# Reading a Mixed Surface: A Nanobody Against a Bacterial Nucleotidyltransferase Domain

The site considered here poses a mixed chemical problem. Proline, phenylalanine, leucine and valine offer greasy surface, while arginines and acids lie close by and stretches of backbone can still take hydrogen bonds. A binder must cover the greasy parts without burying charge or polar groups at a loss.

The target is a nucleotidyltransferase domain-containing protein from Bacteria, and the binder is a nanobody, a single-domain antibody that reads its target largely through three loops, CDR1 to CDR3. Every structure and every outcome below was computed by a structure prediction model; nothing was measured at the bench.

Target sequence: MVESCATKTRTARRWPLIGRRLPPDVSAALKDLKGALSRLYGERLRGVYLYGSYARGDYTADSDVDVLIVLEGPVRPGEEIGRYNDIVSDICLKYDLLISTLPVAEETFQKGPRSFFEPVRREAVLL

Starting nanobody: EVQLVESGGGLVQAGGSLRLSCVASGITFGKLNMAWYRQPPGNERDWVATILNSLIDYADSVKGRFTVSRDNAKNTLYLQMNSLEPEDTATYYCWDVTDDIWGQGTLVTVSS

Predicted complex (target, then binder):
């Protein structure tokens, strides 16, 4: 498994890929979101992933921007959403976007029920 | 607390169709982020399909025959199963990723 090589899982999907394929307002919103989440969580933030139609490029005007927030340690989604909800709401308002988030524990993302996150891992873009 | 109740299972002949429902209670979000799994007799639980915000995907063995959908207003996840084969015989479970909760399952038996 190539995951034993610390950096190779992110080479093809690293920053600044977001600026090349996304509408400018979406790209700016995701940059603001990543920055704000990094300040809020520090080292506990293990990754922020774009997935869904915006990652695939088949979005429409009604599509949400789908974001997975991977955190170290146990995650209680209601608590984490409560911590960052104002950040997400402010960004959605600023850019006139709908951002759908899901906070998940790193262990669950890596080792959760067989195959559940495989579709996400195949299409997701690390922000 | 989130609770999941599957229904719609039963006995069906090969080539037939069934629609399974998974009703969720205690959900505070407008969207369900869930999966269908199945456990064939004497085997481990296998992944069938995922619905996660705008992402929908299927196991290769059911692709083209099964369709997952959701009705967020009714807090219900559906699995439409067409062209059923005896190999589809299993107890079907829904799983909620947010709360890591399983339903109790609904049995599907496909006779030849």
């Amino acid at each position: 498994m190539v995951e034993s090589c610390a950096t190779k899982t992110r080479t093809a999907r690293r920053w600044p890929l977001i600026g090349r394929r996304l509408p400018p307002d979406v790209s700016a919103a995701l940059k603001d979101l990543k920055g704000a989440l990094s300040r809020l969580y520090g080292e506990r933030l293990r990754g922020v992933y774009l997935y869904g139609s915006y990652a695939r490029g088949d979005y429409t005007a009604d599509s949400d921007v789908d974001v997975l927030i991977v955190l170290e340690g146990p995650v209680r989604p209601g608590e984490e959403i409560g911590r960052y909800n104002d950040i997400v709401s402010d960004i959605c308002l600023k850019y006139d976007l709908l951002i759908s988030t899901l906070p998940v524990a790193e262990e669950t993302f890596q080792k959760g029920p067989r195959s559940f996150f495989e579709p996400v891992r195949r299409e997701a873009v690390l922000l | 607390e989130v609770q999941l109740v599957e229904s719609g299972g039963g006995l069906v002949q090969a080539g037939g169709s069934l629609r399974l429902s998974c009703v969720a209670s205690g959900i505070t979000f407008g969207k369900l982020n869930m999966a269908w799994y199945r456990q064939p007799p004497g085997n481990e639980r296998d992944w069938v399909a995922t619905i996660l915000n705008s992402l929908i995907d299927y196991a290769d063995s059911v692709k083209g025959r099964f369709t997952v959908s959701r009705d967020n207003a009714k807090n219900t996840l559906y699995l439409q199963m067409n062209s059923l084969e005896p190999e589809d015989t299993a107890t079907y479970y829904c799983w909620d990723v947010t709360d890591d909760i399983w339903g109790q399952g609904t049995l599907v038996t496909v006779s030849s």

Residues are numbered sequentially along each chain. The target's site includes Y51 and G52, the acids D64 and D66, the strand from S100 to V104, and the helical residues F116, F117, P119, V120 and E123. The model gave the starting nanobody no dependable placement on this surface, so its own contacts cannot be described.

## The Tryptophan of CDR3

The first variant carried W to L at position 95, in CDR3. The binder bearing this substitution was predicted to stick to the target worse than the best design so far, which at this point was the starting nanobody. Leucine is greasy like tryptophan, but smaller and not aromatic, and that loss of surface may have mattered. Neither design had a trustworthy pose, so no contacts could test the idea. W95 was kept.

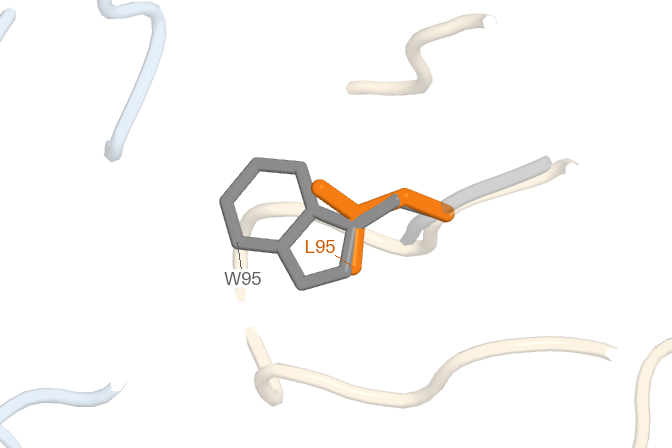
W to L at position 95 of the binder, old side chain gray and new one orange, with no target residue close enough to be drawn. Only one of the repeated predictions is pictured each time, with dashes for its possible hydrogen bonds; the text follows the consensus of the predictions, so the two can differ.

## The Tip of CDR2

The next variant changed L to D at position 55, in CDR2. The predicted outcome was a loss of binding to the target relative to the best design so far. The substitution exchanged a greasy side chain for a negatively charged one, and losing the greasy surface is a plausible cause. With no reliable pose before or after, the contacts could not confirm it. L55 stayed.

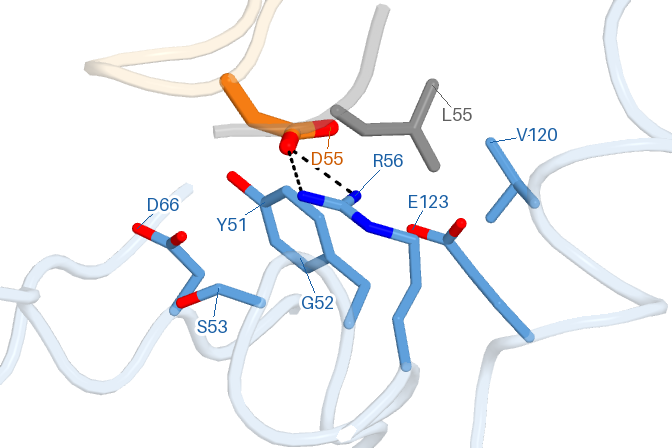
L to D at position 55 of the binder, near target residues Y51, G52, S53, R56, D66, V120 and E123.

The same position then received the opposite charge, L to R at position 55. Given this substitution, the variant was expected to fall short of the best design so far in binding the target. Arginine is long and positively charged, so the sign of the charge alone would not account for both results; the shared feature was a charged group in place of a greasy one. Again there was no dependable pose to consult, and L55 stayed.

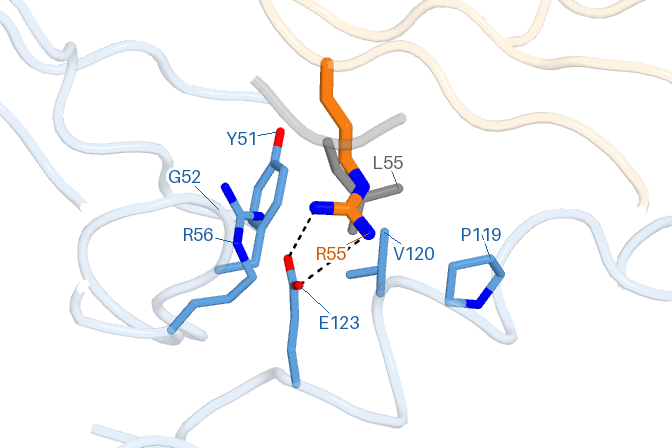
L to R at position 55 of the binder, near target residues Y51, G52, R56, P119, V120 and E123.

Another variant combined four substitutions: A to V at position 35 in CDR1, with L to D at position 52, N to T at position 53 and D to S at position 57, all in CDR2. The binder bearing them was predicted to stick to the target worse than the best design so far. The set moved a charge from position 57 to position 52 and replaced a leucine, but the four changes came together and no reliable contacts were available. The loss cannot be assigned to any one of them, and none was carried forward.

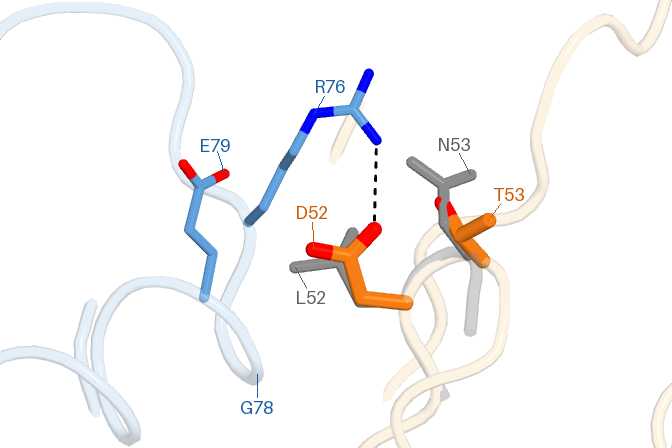
L to D at position 52 and N to T at position 53 of the binder, near target residues R76, G78 and E79.

Position 55 was next given a polar but uncharged side chain, L to N. The predicted outcome was a loss of binding to the target compared with the best design so far. Asparagine carries no charge, so removing charge did not rescue the position; the likelier common factor was polarity replacing greasy surface. The pose remained uncertain, and L55 was retained.

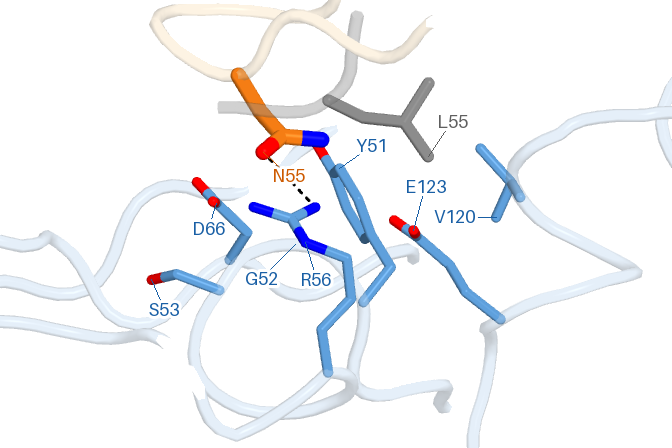
L to N at position 55 of the binder, near target residues Y51, G52, S53, R56, D66, V120 and E123.

The following variant placed an aromatic side chain there, L to Y at position 55. It was expected to surpass the best design so far in binding the target. The model now offered a usable pose, in which Y55 lay against the target's Y51, G52, V120 and E123. Tyrosine brings a broad aromatic face along with a polar hydroxyl, which probably suits this mixture of aromatic, greasy and acidic neighbours. Y55 was carried forward.

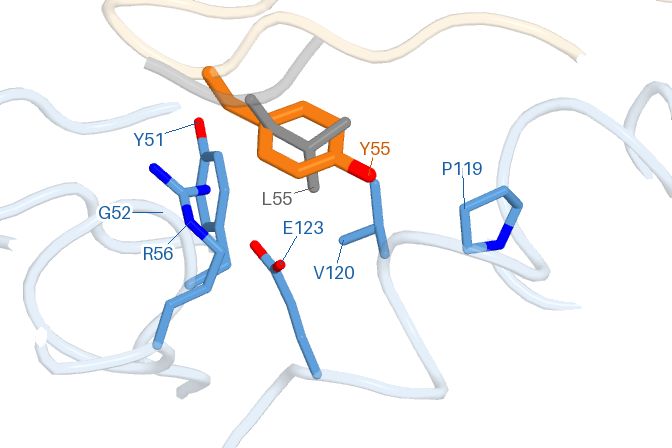
L to Y at position 55 of the binder, near target residues Y51, G52, R56, P119, V120 and E123.

## CDR1 and CDR3 Together

Four substitutions were then made at once: F to Y at position 29 and N to G at position 33 in CDR1, and T to H at position 98 and D to E at position 100 in CDR3. The binder bearing them was predicted to stick to the target better than the best design so far.

Before the change, F29 and D100 had no steady partner, N33 rested on the target's L102, and T98 on its P77. Afterwards Y29 covered P77 and G78, H98 reached both P77 and L102, and E100 met T108 through a hydrogen bond and side-chain contact. G33 kept only a marginal touch on L102 and F116. Elsewhere, the binder's T50 gained a hydrogen bond to the backbone of F116 and D57 settled against P119, while N53 lost its hydrogen bond to Y51. The larger side chains may have helped by covering more of the target, but no single substitution can claim the gain. All four were carried forward.

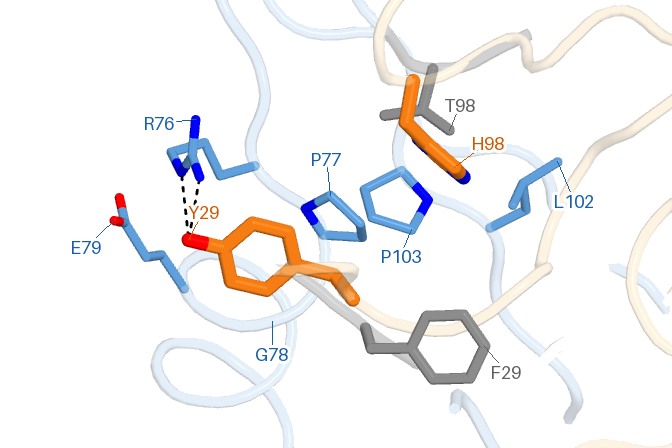
F to Y at position 29 and T to H at position 98 of the binder, near target residues R76, P77, G78, E79, L102 and P103.

## The Polar Stretch of CDR2

The next variant changed N to R at position 53, in CDR2. The predicted outcome was no real change in binding to the target relative to the best design so far. N53 had made hydrogen bonds to the target's S100 and to the backbone of T101; R53 kept only the second. Holding on to that backbone bond may be why the result was level. N53 was kept.

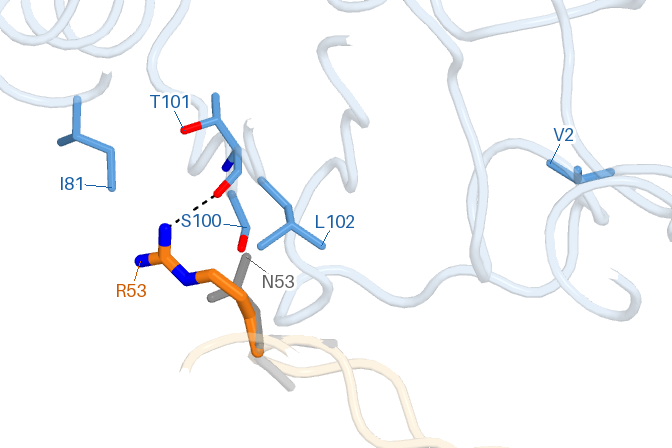
N to R at position 53 of the binder, near target residues V2, I81, S100, T101 and L102.

One residue along, the substitution was S to P at position 54. Given this change, the variant was expected to fall far short of the best design so far in binding the target. S54 had only grazed D64 and D66, whereas P54 pressed on Y51 and G52, and Y55 gained hydrogen bonds to E123 and the backbone of G52. Against that, Y37 and T50 lost their hydrogen bonds to the backbone of F116, and W47 left P119. Proline is rigid, and it may have shifted the loop at the expense of those contacts. S54 was retained.

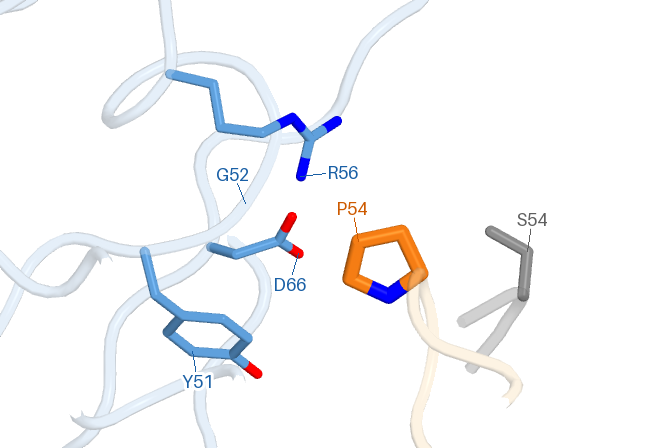
S to P at position 54 of the binder, near target residues Y51, G52, R56 and D66.

The variant after that enlarged a greasy side chain, L to F at position 52. It was predicted to stick to the target worse than the best design so far. L52 already lay against Y51, L102 and F116; F52 held all three and added V120, and H98 gained a hydrogen bond to the backbone of P103. Yet W47 lost P119 and T50 lost its bond to the backbone of F116. The larger ring may have crowded its surroundings. L52 was kept.

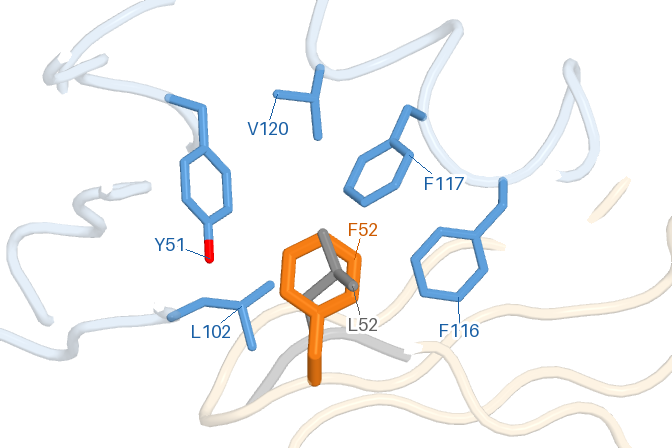
L to F at position 52 of the binder, near target residues Y51, L102, F116, F117 and V120.

## The Hearts of CDR3 and CDR1

In CDR3, V to Y was tried at position 97. The predicted outcome was a loss of binding to the target compared with the best design so far. V97 had covered F116 and F117. Y97 kept both, reached P77 and L102, and made a hydrogen bond to the backbone of P103. In exchange, Y29 came off P77, N53 lost its bond to the backbone of T101, and E100 lost its bond to T108. The bulkier side chain seems to have gained its contacts at its neighbours' expense. V97 stayed.

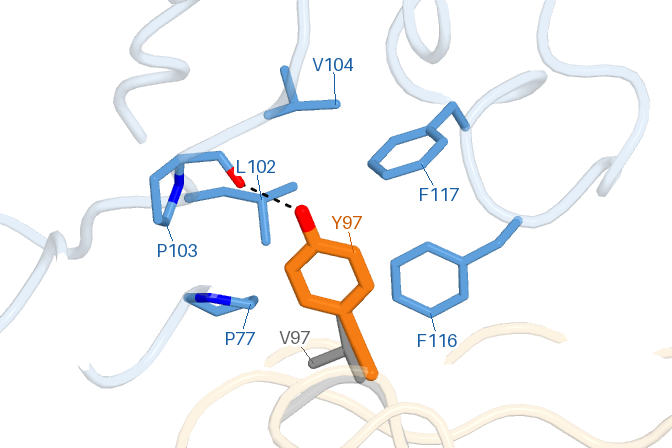
V to Y at position 97 of the binder, near target residues P77, L102, P103, V104, F116 and F117.

In CDR1, the substitution was G to L at position 33. The variant was expected to fall far short of the best design so far in binding the target. G33 had made only marginal contact with L102 and F116, and with leucine in its place the model no longer gave a dependable pose. The contacts therefore cannot explain the loss. G33 was kept.

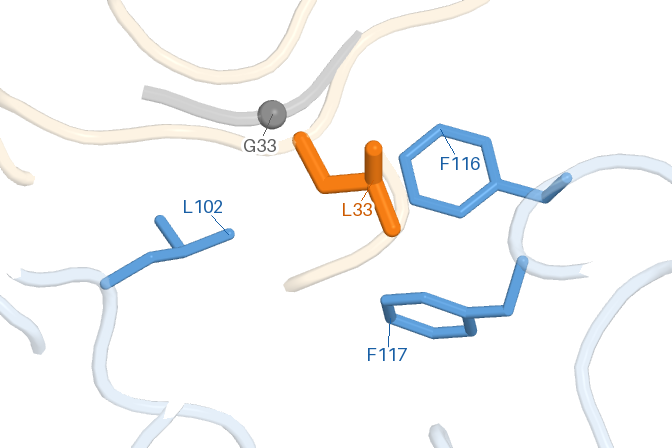
G to L at position 33 of the binder, near target residues L102, F116 and F117.

## Positions 52 and 33 with Polar Side Chains

Position 52 was revisited with L to N. The binder bearing this substitution was predicted to stick to the target far worse than the best design so far. N52 made a hydrogen bond to Y51 but gave up the greasy contacts of L52 with L102 and F116. S54 moved onto D64 and Y55 bonded to E123, while T50 and N53 lost their hydrogen bonds to the backbones of F116 and T101. A small polar side chain was probably a poor substitute for leucine on this greasy surface. L52 stayed.

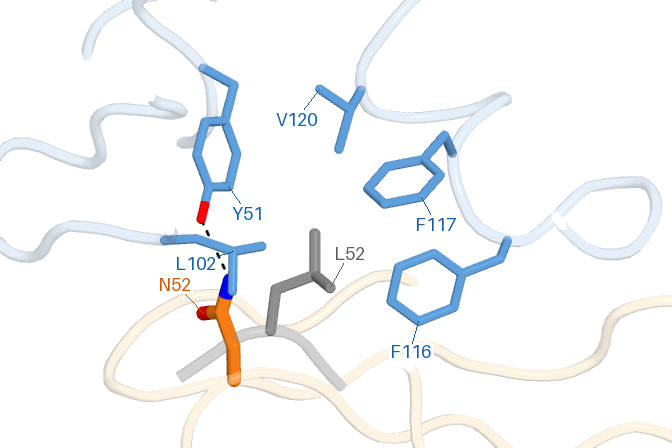
L to N at position 52 of the binder, near target residues Y51, L102, F116, F117 and V120.

The matching polar substitution in CDR1 was G to N at position 33. Its predicted outcome was no real change in binding to the target against the best design so far. N33 lay on L102 and Y37 gained contact with F116, but T50 lost its bond to the backbone of F116 and D57 left P119. Gains and losses may simply have offset each other. G33 was kept.

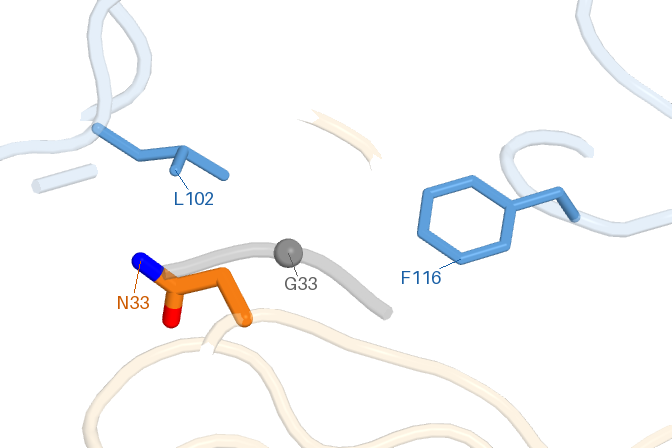
G to N at position 33 of the binder, near target residues L102 and F116.

## The Far Edge of CDR2

At position 57, in CDR2, D was changed to A. Given this substitution, the variant was expected to surpass the best design so far in binding the target by a large margin. D57 had rested on P119 and formed a salt bridge with the target's R122. A57 surrendered the salt bridge but kept P119, while H98 gained a hydrogen bond to the backbone of P103 and Y29 lost G78. A small, uncharged side chain may suit the proline better than an acid that must shed water to pack there. A57 was carried forward.

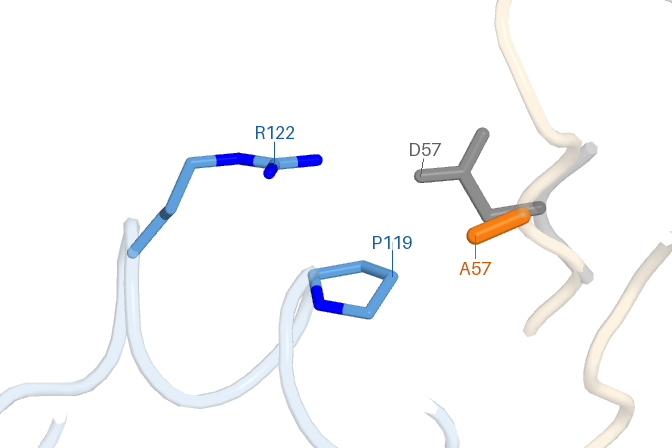
D to A at position 57 of the binder, near target residues P119 and R122.

The same position was then filled with a large aromatic, A to W at position 57. The binder bearing it was predicted to stick to the target far worse than the best design so far. W57 kept P119 and added Y51 and V120, the very residues that Y55 then lost. H98 gained L102 but lost its bond to the backbone of P103, and Y29 regained G78. Tryptophan's size probably set it in competition with Y55. A57 was kept.

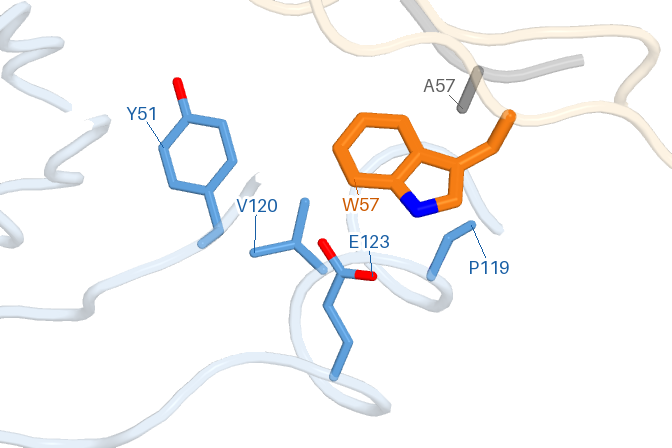
A to W at position 57 of the binder, near target residues Y51, P119, V120 and E123.

The best design overall was therefore the one with Y29, G33, Y55, A57, H98 and E100, predicted to bind far better than the starting nanobody, in a pose the model held with confidence.

Final nanobody: EVQLVESGGGLVQAGGSLRLSCVASGITYGKLGMAWYRQPPGNERDWVATILNSYIAYADSVKGRFTVSRDNAKNTLYLQMNSLEPEDTATYYCWDVHDEIWGQGTLVTVSS

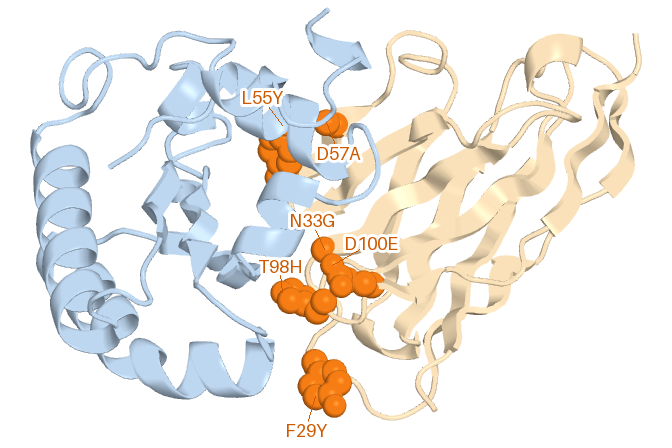
The whole final complex, target pale blue and binder pale orange, with the side chains that differ from the starting nanobody as orange spheres.

## What This Target Wants from a Binder

The predictions favor a greasy centre. L52 covers Y51, L102 and F116, and there both a larger aromatic and a polar asparagine were predicted to do worse. V97 covers F116 and F117, and tyrosine was no improvement. W95 lies on P113 and F116; leucine lost ground there, though only in the starting design, whose pose was uncertain.

Around that centre, the predictions favor tyrosine at position 55, against Y51, G52 and V120, over leucine and over the charged or polar side chains tried. Position 57, beside P119, favors something small and uncharged: both the acid and the bulky tryptophan fell well behind alanine. Position 33 accepted glycine or asparagine but not leucine, and position 53 accepted asparagine or arginine, both able to bond to the backbone of T101. Proline at position 54 is best avoided.

Y29 on P77, H98 on P77 and the backbone of P103, and E100 on T108 belong to the final interface, but they arrived together with G33, so their separate worth is unknown. The framework contributes too: Y37 bonds to the backbones of R114 and F116, E44 forms a salt bridge with R114, and W47 covers S115 and P119. These were never varied, so their importance is inferred from contacts alone.

The broader lesson is that a new contact is not a gain in itself. Several variants touched more of the target at the altered position and were still predicted to bind worse, often as neighbouring contacts disappeared. For this surface, the predictions favor side chains that fit beside their neighbours over those that simply reach further.